A protein surface that mixes hydrophobic side chains with acidic ones sets a binder two chemical tasks at once: it has to cover the nonpolar groups without stranding the neighboring charges and backbone atoms away from water. The site considered here, on the hydrogenase 3 maturation endopeptidase HyCI from Euryarchaeota, posed this problem to a helical minibinder of 67 residues. Every structure and every effect on binding described here was computed rather than measured.

The target sequence was: MVDMVLGIGNTLNGDDGVGCYVARHLEKTGWISLDCGTVPENFTGIVRRERPDLLVLVDAADMHLPPGEYRIIPGNLIEEVGTGTHALPLSHLIDFLAPVAGEILFIGIQPGSLGTGDPLSGKVKRSGDEVIRIIGERRLDSIRVLETGKDMD

The starting binder was: SKNYTEEDFAIARQRIKELIEEAEAKGAGEGNDAFDFIKFLTKNYIESLSMKTLLFIISFLQRLLAQ

Backbone model:
Amino acid sequence: MVDMVLGIGNTLNGDDGVGCYVARHLEKTGWISLDCGTVPENFTGIVRRERPDLLVLVDAADMHLPPGEYRIIPGNLIEEVGTGTHALPLSHLIDFLAPVAGEILFIGIQPGSLGTGDPLSGKVKRSGDEVIRIIGERRLDSIRVLETGKDMD
Amino acid sequence: SKNYTEEDFAIARQRIKELIEEAEAKGAGEGNDAFDFIKFLTKNYIESLSMKTLLFIISFLQRLLAQ
């Protein structure tokens, strides 16, 4: 059984690269992890061919939380978070992939530093490392789900 | 900020439909994953797409046809 991670982001803009970081550093039997950069739509063909039981999308997301916080973002809130420079909506990409993947989860990581040329901030890198461990150990149910009213105001 | 009218949206949507038809007639984008996704968006969500997304799609299709 092979499951998949798509890391999404722009590594030129500090913490906006955290999804890419997660995908590049997840090395675990049973996972195919792909650094999609800013164009996850170019990777839909490999998802269709692999037909994963679990597909995990990881991206920096403005959830109005402290930098480094991370959440499972439910489908009805995906359009409410800021996901950087992606022109094509991730919610519709998920709908497009739903027929070929068993379960799709979206993990957002709150960025702190977005300056051009910046490395990942220390806090966000530590959160990325935690997310890598959680994915590899298949403990995704331990990640809090984003809630309006408690997390987003 | 940009204030787009309903007519602006209608023009953009019509242009996308024309560009997709041209791309399909010419075989442009065959095997292109992003083009497949864009056709899905047009078929299922065209009325709800933001102008930012519509303009990106137009630009993508124009580049696809220029190859």

The site comprised two helical stretches of the target, Glu41 to Ile46 and His92 to Phe96, and a loop carrying Ala87, Leu88 and Pro89. The binder met it with its second and third helices. A script chose the swaps, and each variant was built from and compared with the incumbent, the best design up to that point.

The first variant combined Phe37Met and Phe40Tyr, and its predicted affinity fell sharply. Both positions lay on the binder's second helix, where Phe37 had packed against the target's Glu41, Leu88, His92, Leu93 and Phe96, and Phe40 against Asp95 and Phe96. The variant could not be placed reliably on the target. Removing one ring and adding a hydroxyl to the other may each have disturbed the fit, but the pairing left their shares unknown.

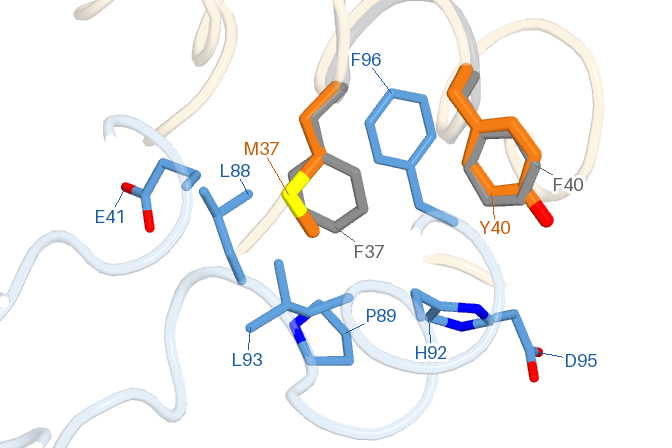
Phe37Met and Phe40Tyr near target Leu88, His92, Asp95 and Phe96, with old side chains in gray, new ones in orange and target residues in blue. Here and below, any dashes link polar atoms that lie close in one sampled model; a bond that most other predictions lack is treated as absent in the text.

Glu47Gln, also on the second helix, left the modelled affinity about where it had been. Neither the acid nor the amide made a lasting contact with the target, so the charge here seemed to matter little. The starting design remained the incumbent.

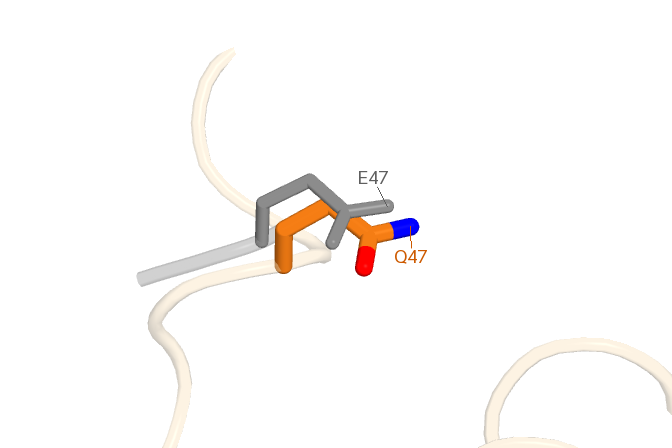
Glu47Gln, with no target residue near enough to be drawn.

With Asp33Leu, the binder was predicted to hold the target far less firmly. Asp33, on the second helix, had rested against the target's Asn42 and formed a hydrogen bond to the backbone of Gly45. Leucine is similar in size and branching, but its side chain cannot form hydrogen bonds. No dependable complex emerged, which suggested that this spot needed a polar partner.

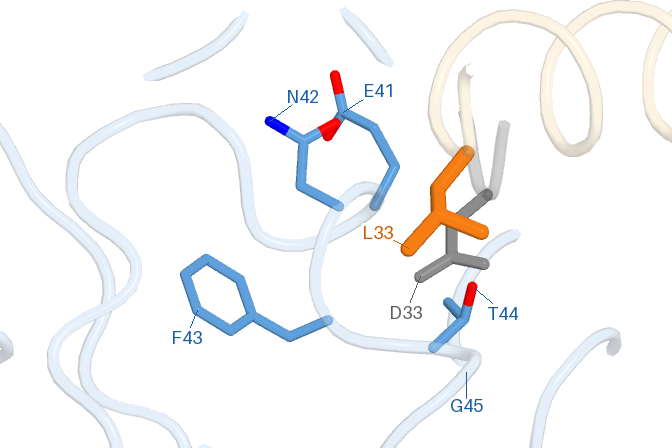
Asp33Leu beside target residues Glu41 to Gly45.

A variant carrying Phe40Tyr and Leu49Asn was expected to bind much less readily. Leu49, in a binder loop, had only grazed the target's His92, whereas Phe40 had lain against Asp95 and Phe96. Again the binding arrangement was uncertain. Tyrosine at position 40 was common to two setbacks and so came under suspicion, although it had been accompanied by another swap each time.

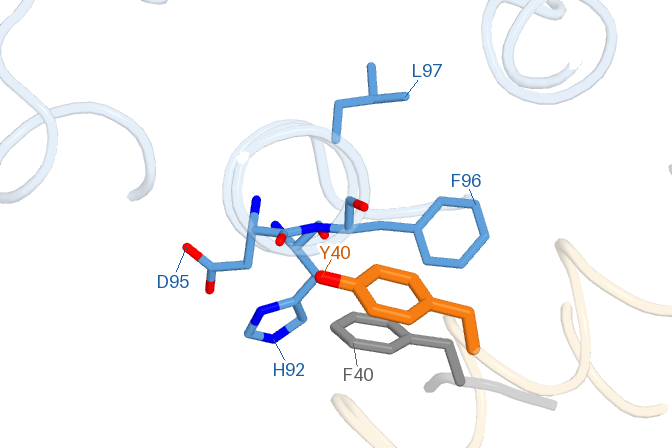
Phe40Tyr near target His92, Asp95, Phe96 and Leu97, with the variant laid onto the earlier design's pose.

Lys52Gln and Arg63Asn were made together, and predicted affinity improved. On the binder's third helix, Lys52 had packed against the target's Ala87, while Gln52 made no persistent contact. Position 63 stayed clear of the target before and after. The pair removed two positive charges, but the contacts offered no explanation for the gain. This variant became the incumbent.

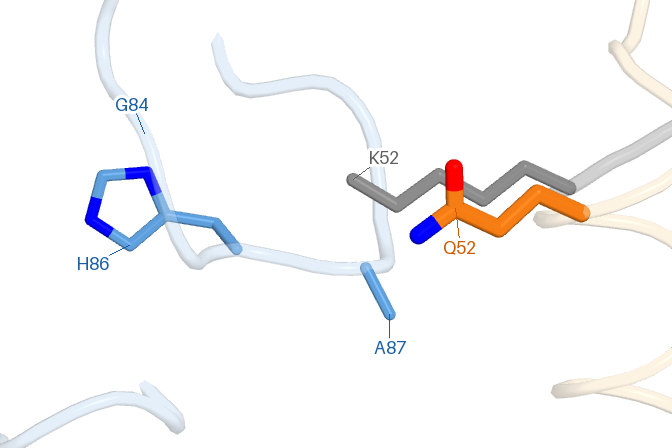
Lys52Gln near target Gly84, His86 and Ala87.

Ala12Lys with Ile57Met raised the computed affinity over that of the incumbent. Position 12, on the first helix, did not engage the target in either form. On the third helix, Ile57 had by now only brushed the target's Leu88, and methionine did the same. Its unbranched, flexible chain may have settled more easily there, though nothing in the contacts showed this or separated the two swaps. Both were carried forward.

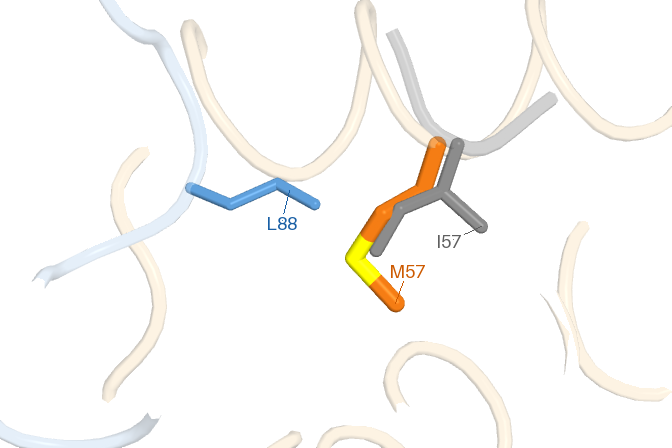
Ile57Met beside target Leu88.

With Glu24Asp, the modelled binder held the target about as firmly as before. The swap shortened an acidic side chain on the first helix, and neither length gave a regular contact with the target. It was not retained.

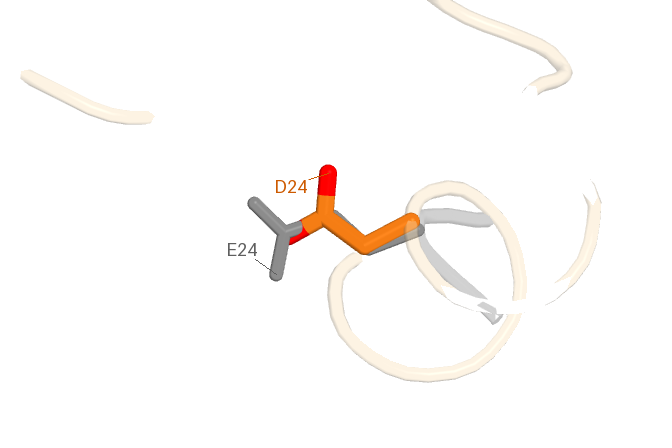
Glu24Asp, with no target residue within drawing range.

Pairing Asp36Tyr with Phe40Leu gave a binder predicted to engage the target far less readily. Asp36, one helical turn from Phe40, had made only glancing contact with the target's Phe96. The variant added a bulky ring there while removing the ring that had covered Asp95 and Phe96, and it found no well-defined position on the target. Crowding at position 36 and lost packing at position 40 were both plausible causes.

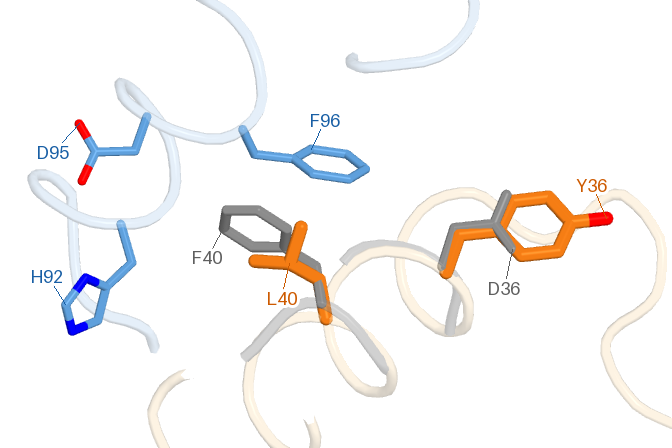
Asp36Tyr and Phe40Leu near target His92, Asp95 and Phe96.

Glu30Lys and Gln52Lys together produced no clear change in predicted affinity. The charge reversal at position 30 fell in a binder loop that had no stable contact with the target. Gln52 touched the target's Ala87 lightly in the incumbent, and lysine restored fuller packing against it. Since that brought no net benefit, the contact appeared to be of little value, and the incumbent stood.

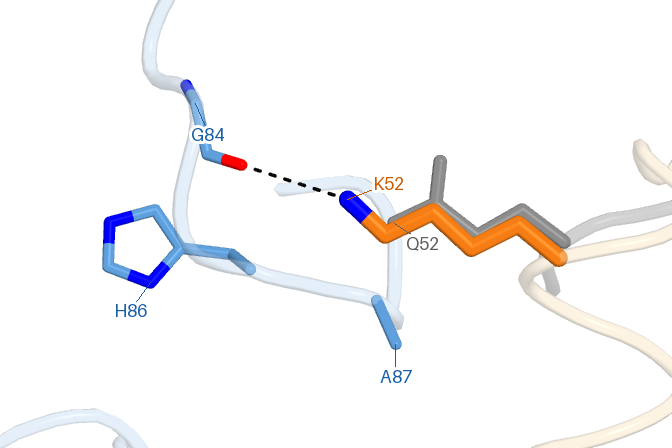
Gln52Lys near target Gly84, His86 and Ala87.

Ile38Phe lowered the computed affinity relative to the incumbent. Ile38, on the second helix, had just reached the target's Leu88, and the larger phenylalanine packed against it properly. More hydrophobic contact was therefore no guarantee of a better design. The ring may have crowded its neighbors or shifted the binder's helices, but the contacts alone did not account for the loss.

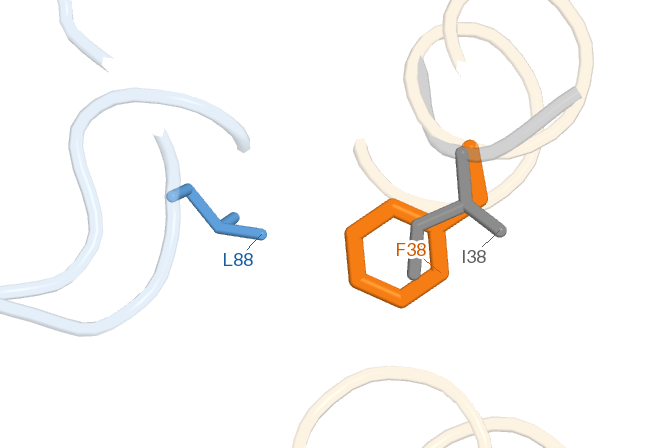
Ile38Phe beside target Leu88.

With Phe37Met on its own, the binder's predicted hold on the target was much weaker. Methionine still reached the target's Glu41, Leu88, His92, Leu93 and Phe96, just as phenylalanine had. The difference presumably lay in the quality of the packing, since a rigid, flat ring fills space that a slender chain cannot and gives up less freedom on binding. This swap could by itself have explained a large loss in the first variant.

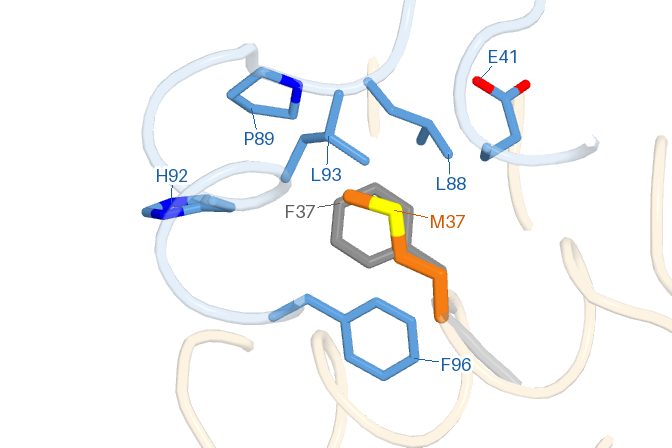
Phe37Met among target Glu41, Leu88, Pro89, His92, Leu93 and Phe96.

A binder bearing Asp33Leu and Phe40Asn was expected to bind far less readily. It gave up the side chain that had bonded to the target's Gly45 backbone, and put a small amide where a ring had met Asp95 and Phe96. No trustworthy complex resulted. Because Asp33Leu alone had done as much, little could be learned about asparagine at position 40.

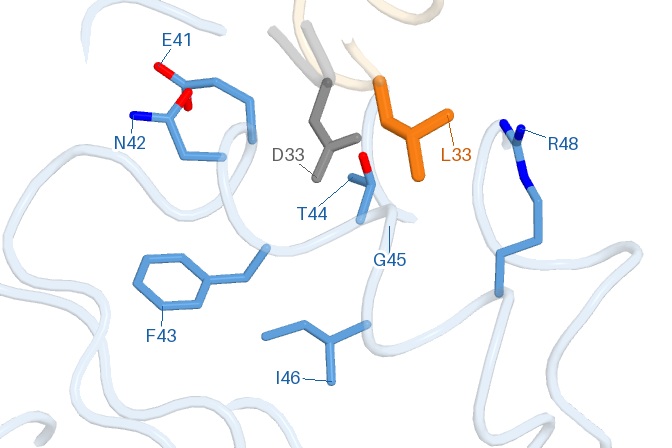
Asp33Leu beside target Glu41 to Ile46 and Arg48.

Lys12Ala was combined with Gln52Arg, and modelled affinity declined. Arginine replaced glutamine's light touch on the target's Ala87 with a hydrogen bond to the backbone of Gly84, while position 12 remained out of contact. Either the new bond failed to repay the cost of immobilizing a long, charged side chain, or Lys12 had been helping indirectly. The variant could not distinguish these possibilities, and the incumbent kept Lys12 and Gln52.

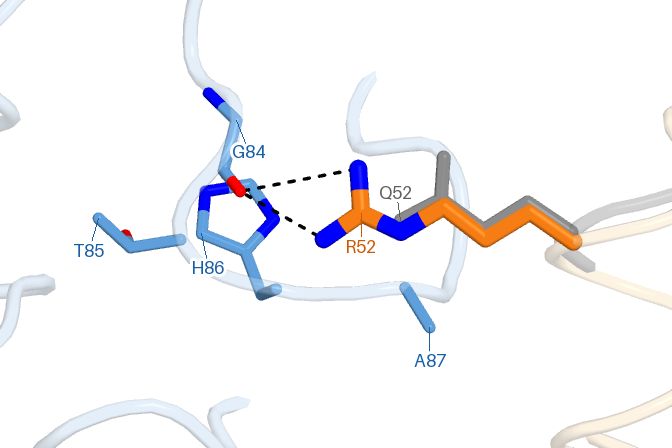
Gln52Arg near target Gly84, Thr85, His86 and Ala87.

Gln52Lys with Phe56Ile roughly preserved the incumbent's predicted affinity. On the third helix, Phe56 had packed against the target's Ala87 and Leu88, whereas isoleucine kept only Leu88. Lys52 made no sustained contact this time, but the binder's Thr53 gained packing against the target's Pro89. This edge of the interface seemed able to adjust to a smaller hydrophobic side chain. Neither swap was adopted.

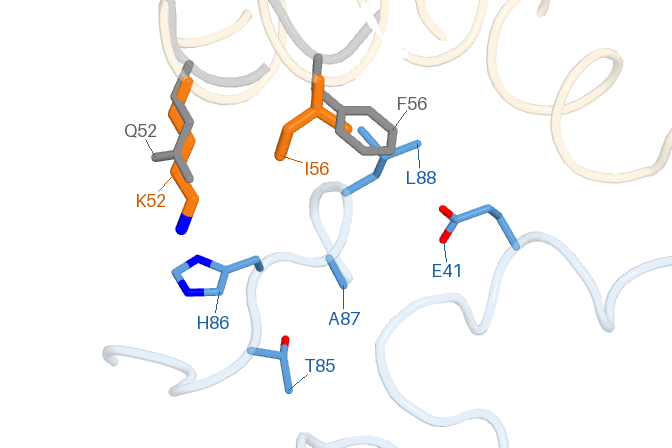
Phe56Ile and Gln52Lys near target Glu41 and Thr85 to Leu88.

With Gln62Glu, the binder was predicted to hold the target more firmly. The gain belonged to this single swap, yet neither side chain, late in the third helix, was in steady contact with the target. The added negative charge might have acted at long range or through the binder's own structure, but the contacts gave no evidence either way. The variant became the new incumbent.

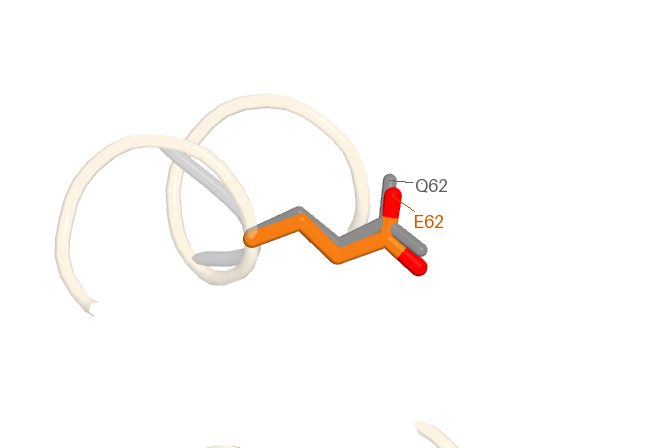
Gln62Glu, with no target residue close enough to appear.

The variant with Phe37Asp and Phe40Tyr was expected to bind the target much less readily, and its placement was unresolved. Aspartate put a short, charged group where Phe37 had been surrounded by the target's Leu88, Leu93 and Phe96, and close to the like charge of Glu41. That was probably costly, although tyrosine in place of the ring against Asp95 and Phe96 may also have contributed.

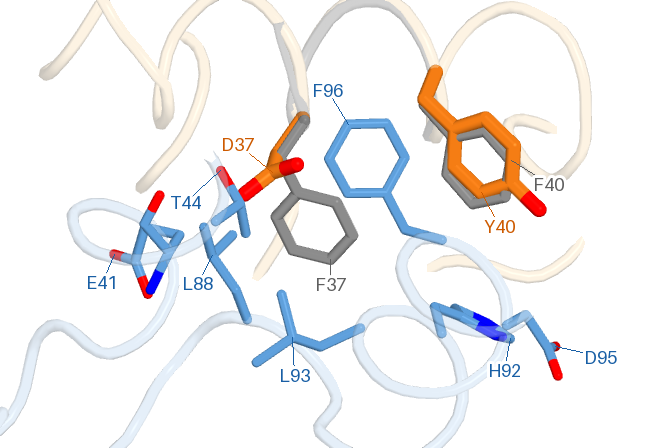
Phe37Asp and Phe40Tyr near target Glu41, Leu88, His92, Asp95 and Phe96, with the variant laid onto the earlier design's pose.

Leu41Thr reduced the predicted affinity. The binder's Leu41, on the second helix, had packed against the target's His92, which the shorter, more polar threonine scarcely reached. Met57 of the binder now packed more fully against Leu88, but this did not make up the difference. Leucine's length and nonpolar surface apparently suited the histidine ring, and it was kept.

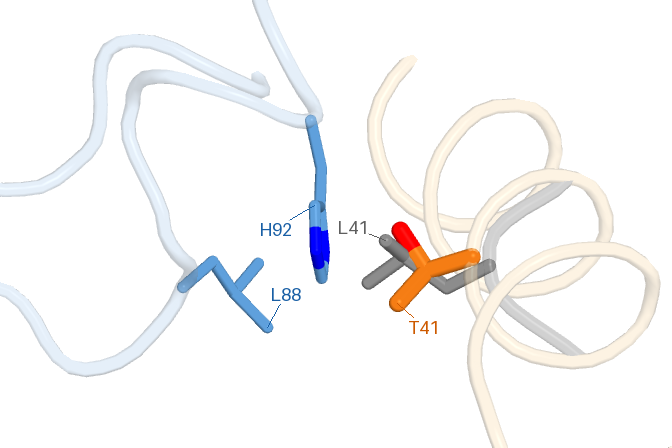
Leu41Thr near target Leu88 and His92.

Asp33Glu left the computed affinity far below the incumbent's. Glutamate kept the charge and the hydrogen bond to the backbone of the target's Gly45, packed against that residue, and added a bond to the backbone of Thr44, but it lost aspartate's packing against Asn42. Polarity alone was evidently not enough. Taken with the leucine result, this suggested that the position needed both hydrogen bonding and aspartate's short reach.

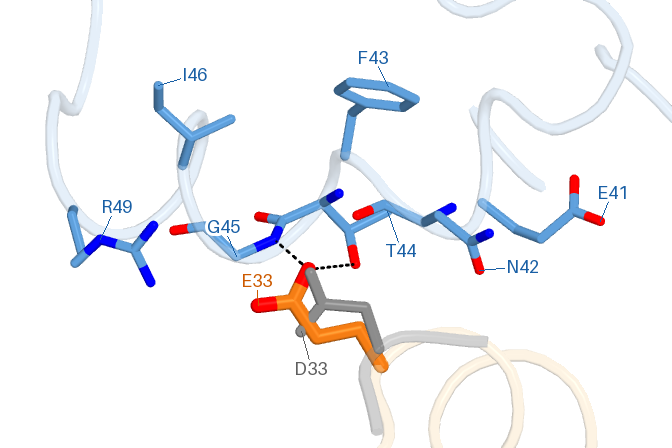
Asp33Glu beside target Glu41 to Ile46 and Arg49.

With Asp36His and Phe40Leu, the modelled binder held the target far less firmly. Histidine, like aspartate, only skimmed the target's Phe96. Leucine kept the packing against Phe96 but no longer met Asp95, and the binder's Tyr45 lost its hydrogen bond to Asp95 as well. The ring at position 40 may thus have supported a neighboring polar contact, though a role for His36 could not be excluded.

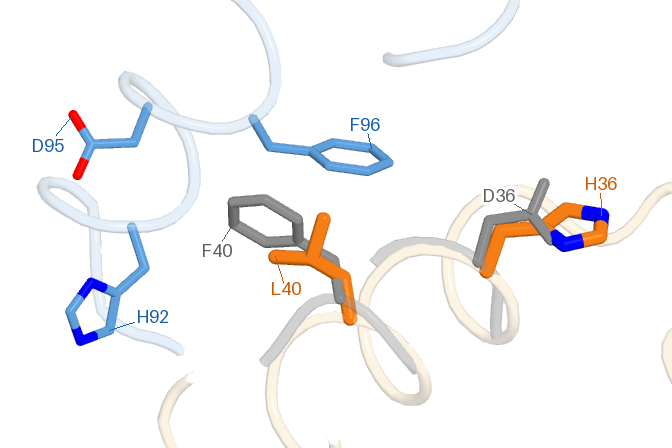
Asp36His and Phe40Leu near target His92, Asp95 and Phe96.

The best design overall was the incumbent established by Gln62Glu, which also carried Ala12Lys, Lys52Gln, Ile57Met and Arg63Asn. It was predicted to bind far better than the starting design, with a confidently modelled interface.

Its sequence was: SKNYTEEDFAIKRQRIKELIEEAEAKGAGEGNDAFDFIKFLTKNYIESLSMQTLLFMISFLENLLAQ

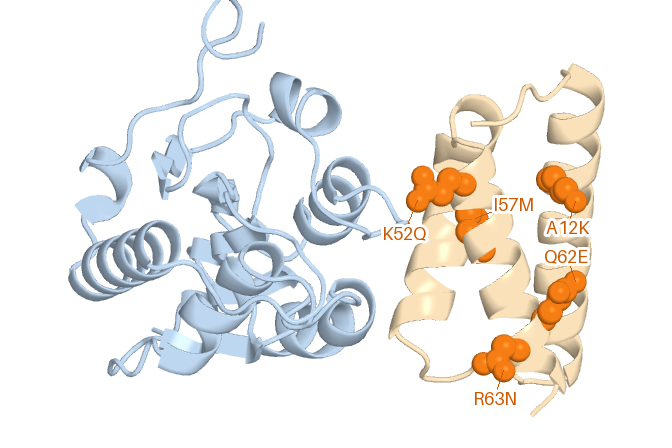
The whole final complex, with the target in pale blue, the binder in pale orange and the side chains that differ from the start as orange spheres.

For this target, the predictions favored an interface carried mainly by the binder's second helix. They called for phenylalanine at position 37, among the target's Leu88, His92, Leu93 and Phe96, aspartate at 33, against Asn42 and the Gly45 backbone, and a leucine-sized hydrophobic group at 41, against His92. Phenylalanine at 40 also appeared important, although it was never replaced alone. Three further contacts persisted without being directly tested: binder Ala34 against target Glu41, Tyr45 against His92 and Asp95, and Thr53 bonded to the Ala87 backbone.

The predictions disfavored replacing the ring at 37, making position 33 longer or nonpolar, shortening 41 to threonine, and enlarging 38 to phenylalanine. They left more freedom on the third helix, where a smaller hydrophobic residue could face Leu88 from position 56. The predicted gains all came from peripheral or noncontacting positions, for reasons the contacts did not reveal, so the favored course was to preserve the close-fitting core and vary its surroundings.